# Shaping an antibody interface against Retrotransposon Gag-like protein 8

The target is Retrotransposon Gag-like protein 8 from Laurasiatheria, and the sequence here may represent one domain of it. The site combines helical surface with an acidic loop and a stretch near the C-terminus.

Target sequence: MDGRVQLIKALLALPIRPQTRRWRNPIPFPETFDGDTDRLPEFIVQTGAYMLVDENLFTNDALKVTFLITRMTGPALQWVIPYIRKQSPLLNDYRGFLAEMKRVFGWVEDEDF

Starting antibody Fv: VH: QVQLKQSDAELVKPGASVKISCKASGYDFTEYFLHWVKQKPEQGLDWIGYIKAKVGLIKYNEKFKDKVTLTADKSSSTASMHLNSLTSEDSAVYFCKRDDTKTDYWGQGTTLTVSS VL: DILMTQSHKFMSTSVGDRVSITCKASQDLGKKVAWYQQKPGRSPKVLIYSASKRATGVPDRFTGSGSGTDFTLTISNVQSEDLTDYFCQQTLKMPLTFGVGTKLELK

Computed backbone of the complex, before any changes:
């Protein structure tokens, strides 16, 4: 994760500046995730980069998790619905929500820390 | 304890269809990907696809997409693989396998023989 | 599809020897490789995952190494029960693919 944060920060150092009136997120809007395990790493990176750049919007874990949910479709959306209905504590725990997504949709893999 | 029990060996004629089952016990069947693997003598292993019942995910190896249909029955904790239009090339041992890294849970294998 | 090549279909060794079985990938896998042992008439059994980590219950004489495209399973102090088949598998991307195997035989 530290390497991904450093890469994002380096990309933000490019000569991309907010407009004088209103800033716009330079990271492309993340694609949706339907539960395809091969696409999970891309989804995590794309949503993470998008949120990291806009720290003024994504000020707490509930907003971050909500954003992830807005990008879910198909089986992924169906999976998360019970968590919403039961008001799971994971809805306010971004790292915990990502861990649960990795458990459900991801392959077992080495921890990158 | 975790067990995967597969259906008995099958002897079938070309052109027929067959269903090979894999019954899980000792764990929550719906929480794990279940893989299917084909093994022909001297040819090693071919990955067929996976199914994860909890979220309805199925993925096929493209070379088996038109041959195989994977299903799962949550109530009986049973995954099934349906093979259609059988030929001698389908004669093999078929395994189900729970997706694990540190541990290893395979079914015992089901031998399919397609013979005229 | 990622091709996994085991260049030796058969290897001869003696009990007590050290033997290394190799596997080459057609593209960079990082460390996404597993090694399996399969005895005749039995299901495969995982020995090594993530290129170098031993699976539960696997003796210390089995070690895995490598990254990228070149991977090695090393068996030190070969035992008679080790004289069987070994497969590598890439775990990076679907379709999952396996090497054709290496049979370890008594010299």
């Amino acid at each position: 994760m530290d390497g991904r944060v450093q890469l994002i920060k380096a990309l933000l150092a490019l000569p991309i500046r907010p407009q004088t009136r209103r800033w716009r997120n330079p990271i492309p809007f993340p694609e949706t995730f339907d539960g395809d395990t091969d696409r999970l790493p891309e989804f995590i990176v794309q949503t993470g980069a998008y949120m990291l750049v806009d720290e003024n919007l994504f000020t707490n874990d509930a907003l971050k998790v909500t954003f992830l949910i807005t990008r879910m479709t198909g089986p992924a959306l169906q999976w998360v619905i019970p968590y919403i209905r039961k008001q799971s504590p994971l809805l306010n725990d971004y790292r915990g929500f990502l861990a649960e997504m990795k458990r459900v949709f991801g392959w077992v893999e080495d921890e990158d820390f | 304890q975790v067990q995967l029990k597969q259906s008995d060996a099958e002897l079938v004629k070309p052109g027929a269809s067959v269903k090979i089952s894999c019954k899980a016990s000792g764990y929550d069947f719906t929480e794990y990907f279940l893989h299917w693997v084909k093994q022909k003598p001297e040819q090693g292993l071919d990955w067929i696809g996976y199914i994860k019942a909890k979220v309805g995910l199925i993925k096929y190896n493209e070379k088996f997409k038109d041959k195989v249909t994977l299903t799962a029955d949550k109530s009986s904790s049973t995954a099934s693989m349906h093979l259609n239009s059988l030929t001698s090339e389908d004669s093999a041992v078929y395994f189900c396998k729970r997706d694990d890294t540190k541990t290893d849970y395979w079914g015992q294998g089901t031998t399919l023989t397609v013979s005229s | 599809d990622i091709l996994m090549t085991q260049s030796h279909k058969f290897m001869s060794t003696s009990v007590g020897d050290r033997v290394s079985i190799t596997c080459k990938a057609s593209q960079d896998l990082g460390k996404k490789v597993a090694w399996y042992q399969q005895k005749p008439g039995r299901s495969p059994k995982v020995l090594i995952y993530s290129a170098s980590k031993r699976a539960t219950g696997v003796p210390d004489r089995f070690t895995g190494s490598g990254s990228g495209t070149d991977f090695t399973l090393t068996i030190s102090n070969v035992q008679s029960e080790d004289l069987t088949d070994y497969f590598c598998q890439q775990t990076l991307k679907m379709p999952l693919t396996f090497g054709v195997g290496t049979k370890l035989e008594l010299k």

Residues are numbered sequentially along each chain, not by an antibody scheme. On the target, the site covers Asp34 to Asp38, Pro75, Trp79 and Arg103 to Glu111, so it offers hydrophobic side chains flanked by mostly negative charge.

All structures and outcomes here are computed, and none has been confirmed by experiment. Each step mutates the best design so far, called the reference, and is compared with it.

## Around the target's Asp38

Step 1. What follows from heavy-chain Thr101 to Glu with light-chain Met94 to Thr?

Prediction: The modelled interaction gets much stronger, and this design becomes the reference. Light-chain Met94 only rests against target Asp38 and Trp107. Thr keeps that packing and hydrogen-bonds to Asp38 through its backbone and side chain, a hydroxyl being a natural partner for a carboxylate. Heavy-chain Glu101 still touches target Val108 but brings a like charge near Glu111. Thr94 is therefore the likelier source of the gain, though it is not tested alone.

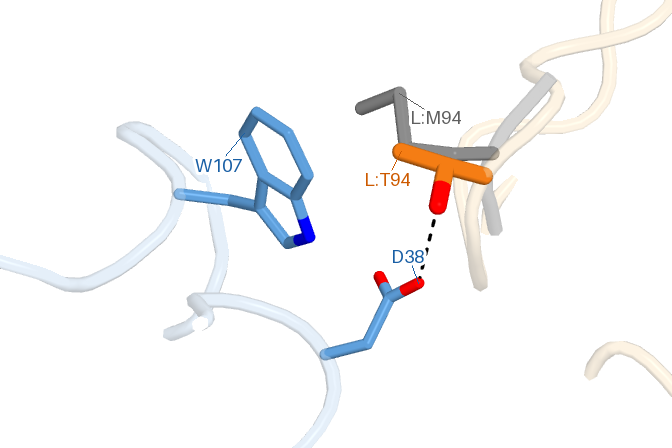
Light-chain Met94 to Thr, with the old side chain gray, the new one orange, and target Asp38 and Trp107 blue. Only one of the repeated predictions is pictured each time, with dashes for its possible hydrogen bonds; a bond that most other predictions lack is treated as absent in the text.

Step 2. How do light-chain Tyr49 to Asn and Thr94 to Asn fare?

Prediction: Predicted affinity falls sharply, so the reference stays. Asn94 keeps the backbone hydrogen bond to target Asp38 but loses the side-chain bond and the packing against Asp38 and Trp107. Heavy-chain Lys59 also loses its salt bridge to Asp38. Light-chain position 49 only grazes target Glu109 either way, which suggests that the problem lies at 94 and that polarity alone is not enough there.

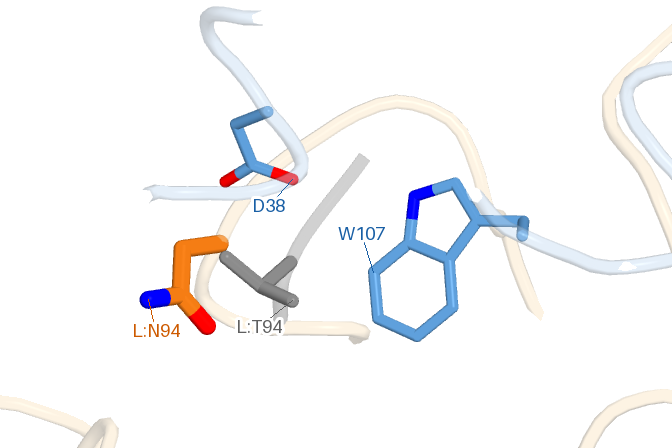
Light-chain Thr94 to Asn beside target Asp38 and Trp107.

## The heavy chain at the target's aromatic residues

Step 3. What about heavy-chain Tyr50 to Met and Leu57 to Gln?

Prediction: The pair is expected to hurt and is dropped. Met50 still meets target Trp107 and adds Thr37. Gln57 hydrogen-bonds to target Thr37 and the Gly35 backbone, but gives up leucine's packing against Gly35, Pro75 and Phe105. Heavy-chain Phe33 loses Phe105 too. The new polar contacts may not repay the lost hydrophobic ones.

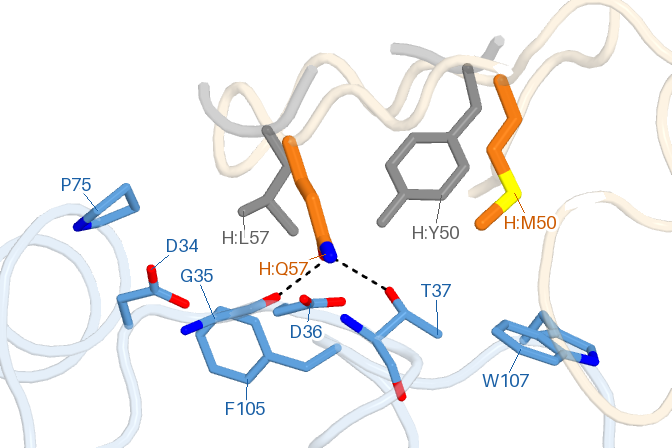
Heavy-chain Leu57 to Gln and Tyr50 to Met, with target Gly35, Thr37, Pro75, Phe105 and Trp107.

Step 4. What happens with heavy-chain Tyr50 to His and Lys52 to Phe, plus light-chain Tyr49 to Leu?

Prediction: The modelled interaction gets far weaker, and the reference stands. The variant cannot be placed reliably, so its contacts are unknown. In the reference, heavy-chain Tyr50 lies against target Trp107, and Lys52 donates a hydrogen bond to the backbone of target Val104, which a phenylalanine side chain cannot do.

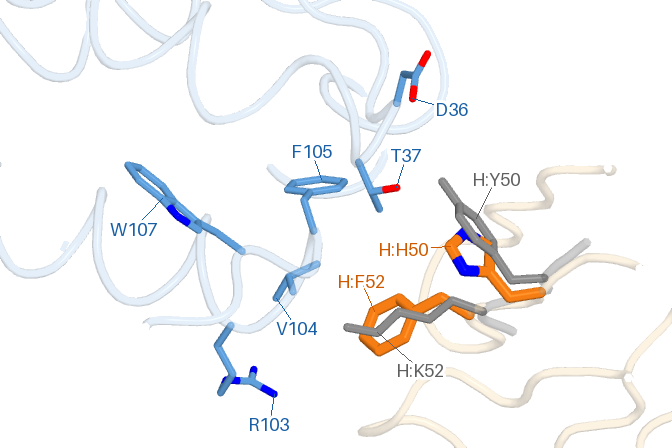
Heavy-chain Lys52 to Phe and Tyr50 to His near target Thr37, Val104 and Trp107.

Step 5. What comes of heavy-chain Phe33 to Gly and Glu101 to Gln, with light-chain Tyr49 to Asp?

Prediction: Predicted affinity falls steeply, and nothing is kept. With no dependable model of this complex, any explanation is tentative. Gly33 removes the ring that met target Phe105, while Asp49 could put negative charge near target Glu109. Any relief from neutralizing heavy-chain Glu101 beside target Glu111 is hidden.

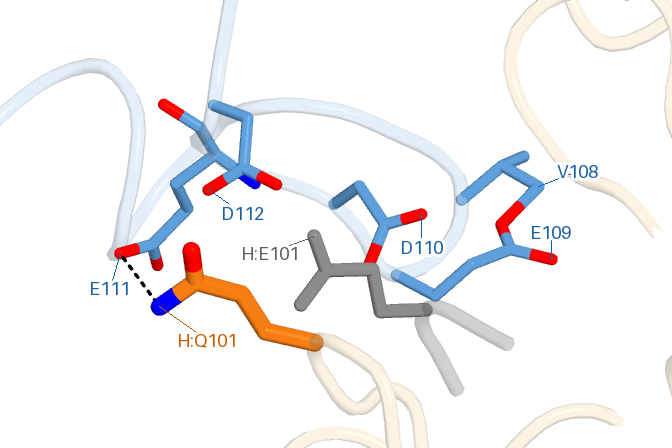
Heavy-chain Glu101 to Gln with target Val108 through Asp112.

Step 6. How does the design respond to heavy-chain Phe33 to Val and Val55 to Leu?

Prediction: These mutations are expected to hurt badly and are set aside. In the reference, both positions touch target Phe105, and Val55 also meets target Trp79 and Val104. The new arrangement is uncertain, but since both replacements are hydrophobic, shape probably matters here as well as greasiness.

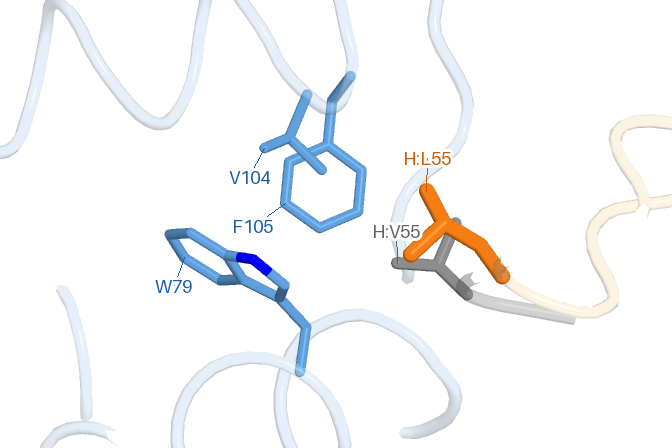
Heavy-chain Val55 to Leu among target Trp79, Val104 and Phe105.

Step 7. What about heavy-chain Phe33 to His and Gly56 to Asp?

Prediction: Predicted affinity rises, giving a new reference. Where Phe33 leaned on target Phe105, His33 packs against target Thr37 and Trp107 and hydrogen-bonds to Thr37. A ring with polar nitrogens seems to suit this boundary between polar and aromatic surface. Asp56 merely brushes target Pro75, where glycine had no steady contact. Neighbouring contacts shift as well, including a new one from heavy-chain Tyr32 to target Val108, so histidine cannot take sole credit.

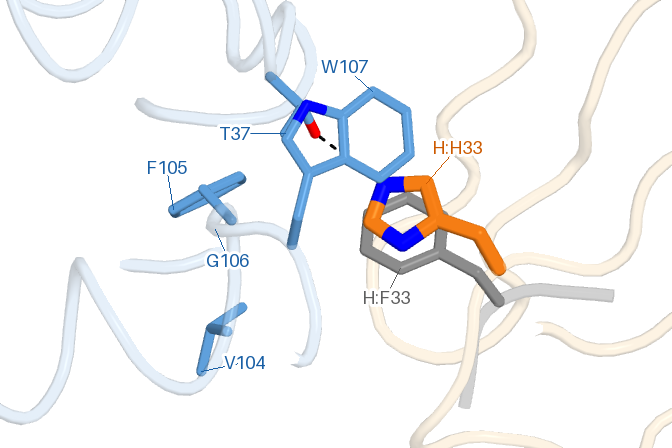
Heavy-chain Phe33 to His with target Thr37, Phe105 and Trp107.

## The charged edges of the site

Step 8. What follows from light-chain Gly30 to Ser, Lys32 to Arg and Thr94 to Met?

Prediction: The modelled interaction gets much weaker, and the reference is unchanged. Met94 retains packing but forfeits the hydrogen bonds to target Asp38 gained in step 1. Arg32, although still positive, loses lysine's salt bridge to target Glu109 and its contact with Asp112. Either loss could matter, while position 30 has no steady contact before or after.

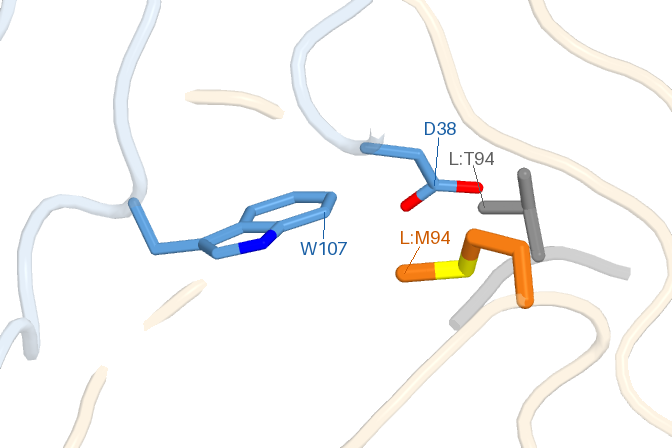
Light-chain Thr94 to Met beside target Asp38 and Trp107.

Step 9. How do heavy-chain Glu31 to Tyr, Tyr50 to Ser and Lys59 to Val fare?

Prediction: A large fall in predicted affinity rules them out. The variant's placement is unresolved, but it lacks the charges that paired Glu31 with target Arg103 and Lys59 with target Asp36 and Asp38. It also lacks the Tyr50 ring that met target Trp107. These possible costs cannot be separated.

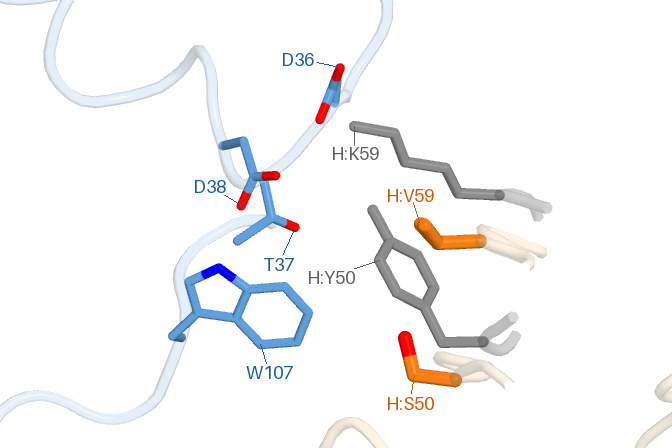
Heavy-chain Tyr50 to Ser and Lys59 to Val near target Asp36, Thr37, Asp38 and Trp107.

## Along CDR-H1 and CDR-H2

Step 10. What happens with heavy-chain Tyr32 to Thr and Asp56 to Met?

Prediction: Predicted affinity holds about level, and the reference is retained. Thr32 touches target Val108 as tyrosine did, and Met56 loses only a faint contact with target Pro75. Elsewhere, some contacts form and others lapse. Both positions appear tolerant, unless their effects cancel.

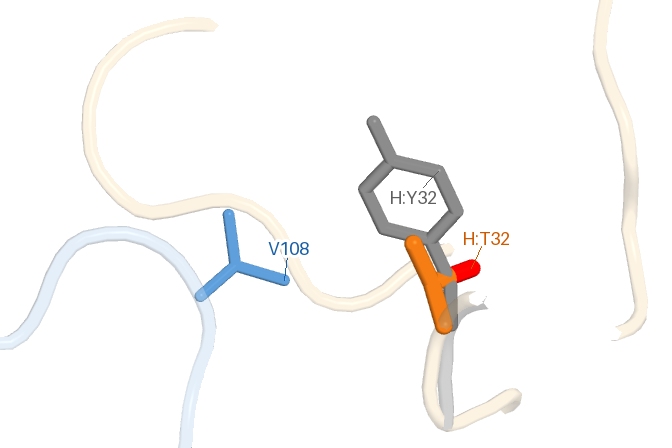
Heavy-chain Tyr32 to Thr beside target Val108.

Step 11. What comes of heavy-chain Lys52 to Asn and Leu57 to Asn?

Prediction: Together they are expected to hurt greatly, and neither is kept. Asn52 still hydrogen-bonds to the backbone of target Val104, and Asn57 still lies against target Gly35. The contacts do not explain this result.

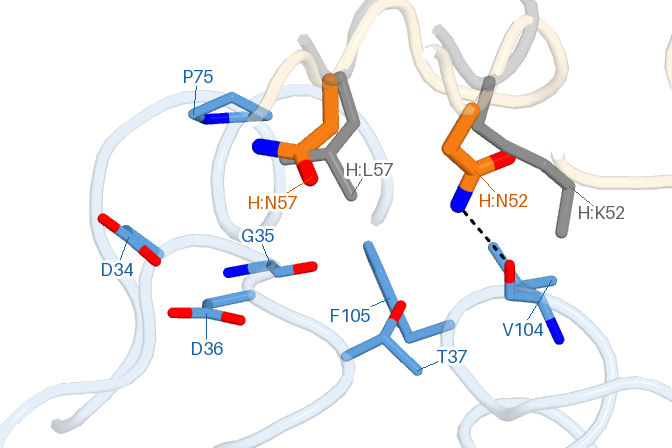
Heavy-chain Leu57 to Asn and Lys52 to Asn with target Gly35, Pro75, Val104 and Phe105.

Step 12. What is the effect of heavy-chain His33 to Ile, Lys52 to Val and Lys59 to Asn?

Prediction: The modelled interaction gets markedly weaker, leaving the reference in place. No trustworthy pose emerges. Chemically, the Ile33 and Val52 side chains cannot hydrogen-bond to target Thr37 and Val104 as their predecessors did, and neutral Asn59 cannot form salt bridges with target Asp36 and Asp38.

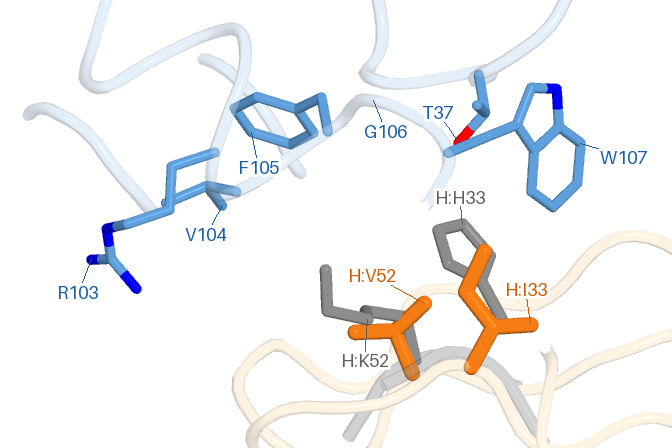
Heavy-chain His33 to Ile and Lys52 to Val, laid onto the earlier design's pose, with target Thr37, Val104 and Trp107.

Step 13. What about heavy-chain Tyr32 to Thr, Val55 to Pro and Leu57 to Arg?

Prediction: Predicted affinity falls a long way, and the set is discarded. The new contacts cannot be read with confidence. Because Thr32 was tolerated in step 10, suspicion rests on the others. Proline may distort the loop where Val55 met target Trp79 and Phe105, and bulky arginine may fit poorly where Leu57 met target Gly35.

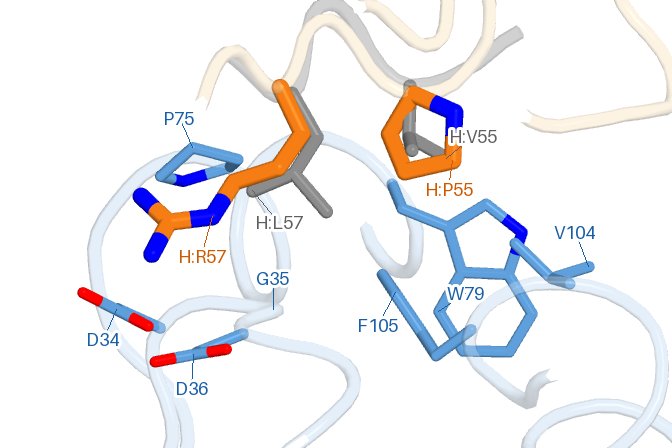
Heavy-chain Val55 to Pro and Leu57 to Arg near target Gly35, Pro75, Trp79 and Phe105.

## Facing the target's C-terminal stretch

Step 14. How do heavy-chain Lys54 to Leu, Asp99 to Pro and Lys102 to His fare?

Prediction: They are expected to help, and all enter the reference. Leu54 keeps lysine's packing against target Val104 without placing a positive charge beside target Arg103. Heavy-chain Lys52 gains a hydrogen bond to that arginine's backbone, and light-chain Lys32 gains a salt bridge to target Asp110. Pro99 only skims target Val108 and Glu109, and His102 loses a marginal contact with Asp110. Relief of repulsion at 54 is a plausible cause, though it is not isolated.

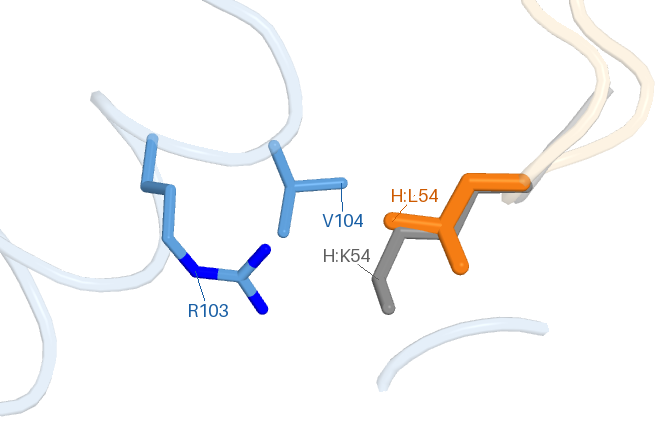
Heavy-chain Lys54 to Leu beside target Arg103 and Val104.

Step 15. What follows from heavy-chain His35 to Arg and Pro99 to Tyr?

Prediction: The modelled interaction gets weaker, so the reference stays. Arg35 preserves the contact with target Trp107 and adds a salt bridge to target Glu109, which Tyr99 now packs against. These gains do not account for the decline, although larger side chains might crowd the interface.

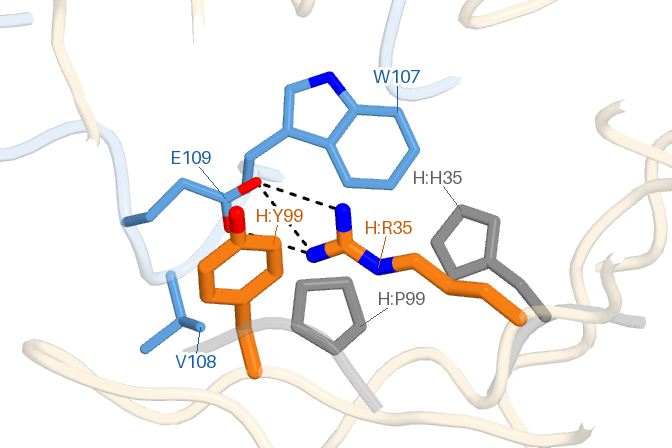
Heavy-chain His35 to Arg and Pro99 to Tyr with target Trp107, Val108 and Glu109.

Step 16. What happens with heavy-chain Val55 to Pro and light-chain Lys32 to Pro?

Prediction: Predicted affinity falls heavily, and neither mutation is carried forward. Pro55 still touches target Trp79, Val104 and Phe105, but Pro32 loses the salt bridge to target Asp110. Heavy-chain His33 also stops packing against target Thr37 and Trp107, and heavy-chain Tyr32 leaves target Val108, suggesting a disturbance beyond the mutated sites.

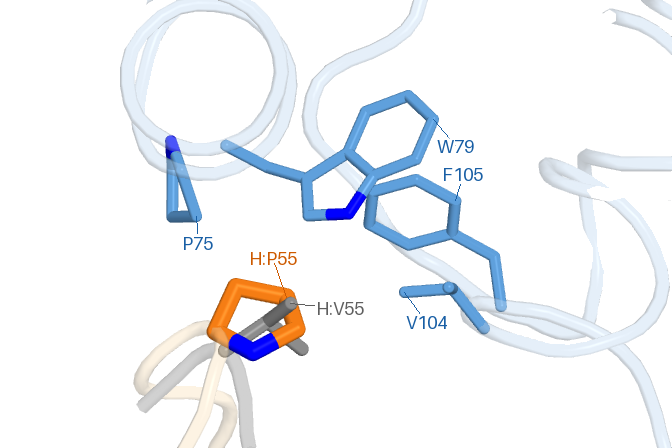
Heavy-chain Val55 to Pro among target Pro75, Trp79, Val104 and Phe105.

## The interface as a whole

The best design is the reference from step 14, with a confidently modelled interface and predicted affinity far above the start. It carries light-chain Met94 to Thr and heavy-chain Phe33 to His, Lys54 to Leu, Gly56 to Asp, Asp99 to Pro, Thr101 to Glu and Lys102 to His.

Final sequence: VH: QVQLKQSDAELVKPGASVKISCKASGYDFTEYHLHWVKQKPEQGLDWIGYIKALVDLIKYNEKFKDKVTLTADKSSSTASMHLNSLTSEDSAVYFCKRPDEHTDYWGQGTTLTVSS VL: DILMTQSHKFMSTSVGDRVSITCKASQDLGKKVAWYQQKPGRSPKVLIYSASKRATGVPDRFTGSGSGTDFTLTISNVQSEDLTDYFCQQTLKTPLTFGVGTKLELK

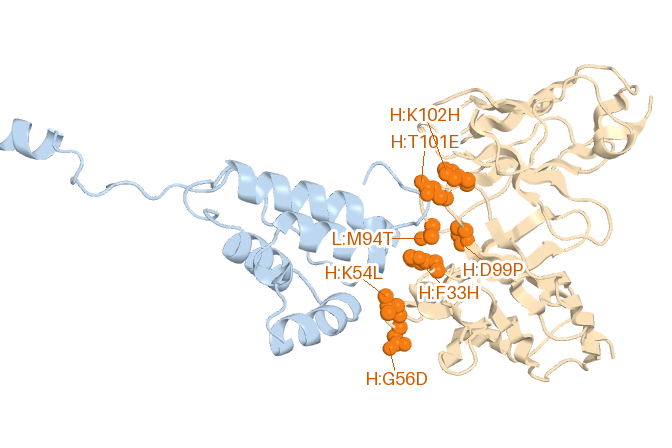
The whole final complex, with the target pale blue, the binder pale orange and side chains that differ from the start as orange spheres.

What does this target want from a binder?

Because mutations always come in groups, preferences at single positions are inferences. At the target's Asp36 to Asp38, the predictions favor well-fitted polar partners: a small hydroxyl at light-chain Thr94, a hydrogen-bonding ring at heavy-chain His33 and a positive charge at heavy-chain Lys59.

For the hydrophobic surface, they favor the rings of heavy-chain His33, His35 and Tyr50 around target Trp107. Aliphatic heavy-chain Leu54, Val55 and Leu57 cover target Val104, Phe105, Trp79, Pro75 and Gly35, while heavy-chain Lys52 holds the adjacent target backbone. At the edges, heavy-chain Glu31 pairs with target Arg103, and light-chain Lys32 and Lys53 pair with target Asp110 and Glu111.

On the heavy chain, the predictions argue against positive charge at 54, glycine or aliphatic residues at 33, leucine or proline at 55, polar residues at 57, and replacing Tyr50, Lys52 or Lys59. On the light chain, they favor leaving Lys32 and Thr94 in place. Extra contacts alone are a poor guide, since variants that add hydrogen bonds or salt bridges can still have lower predicted affinity.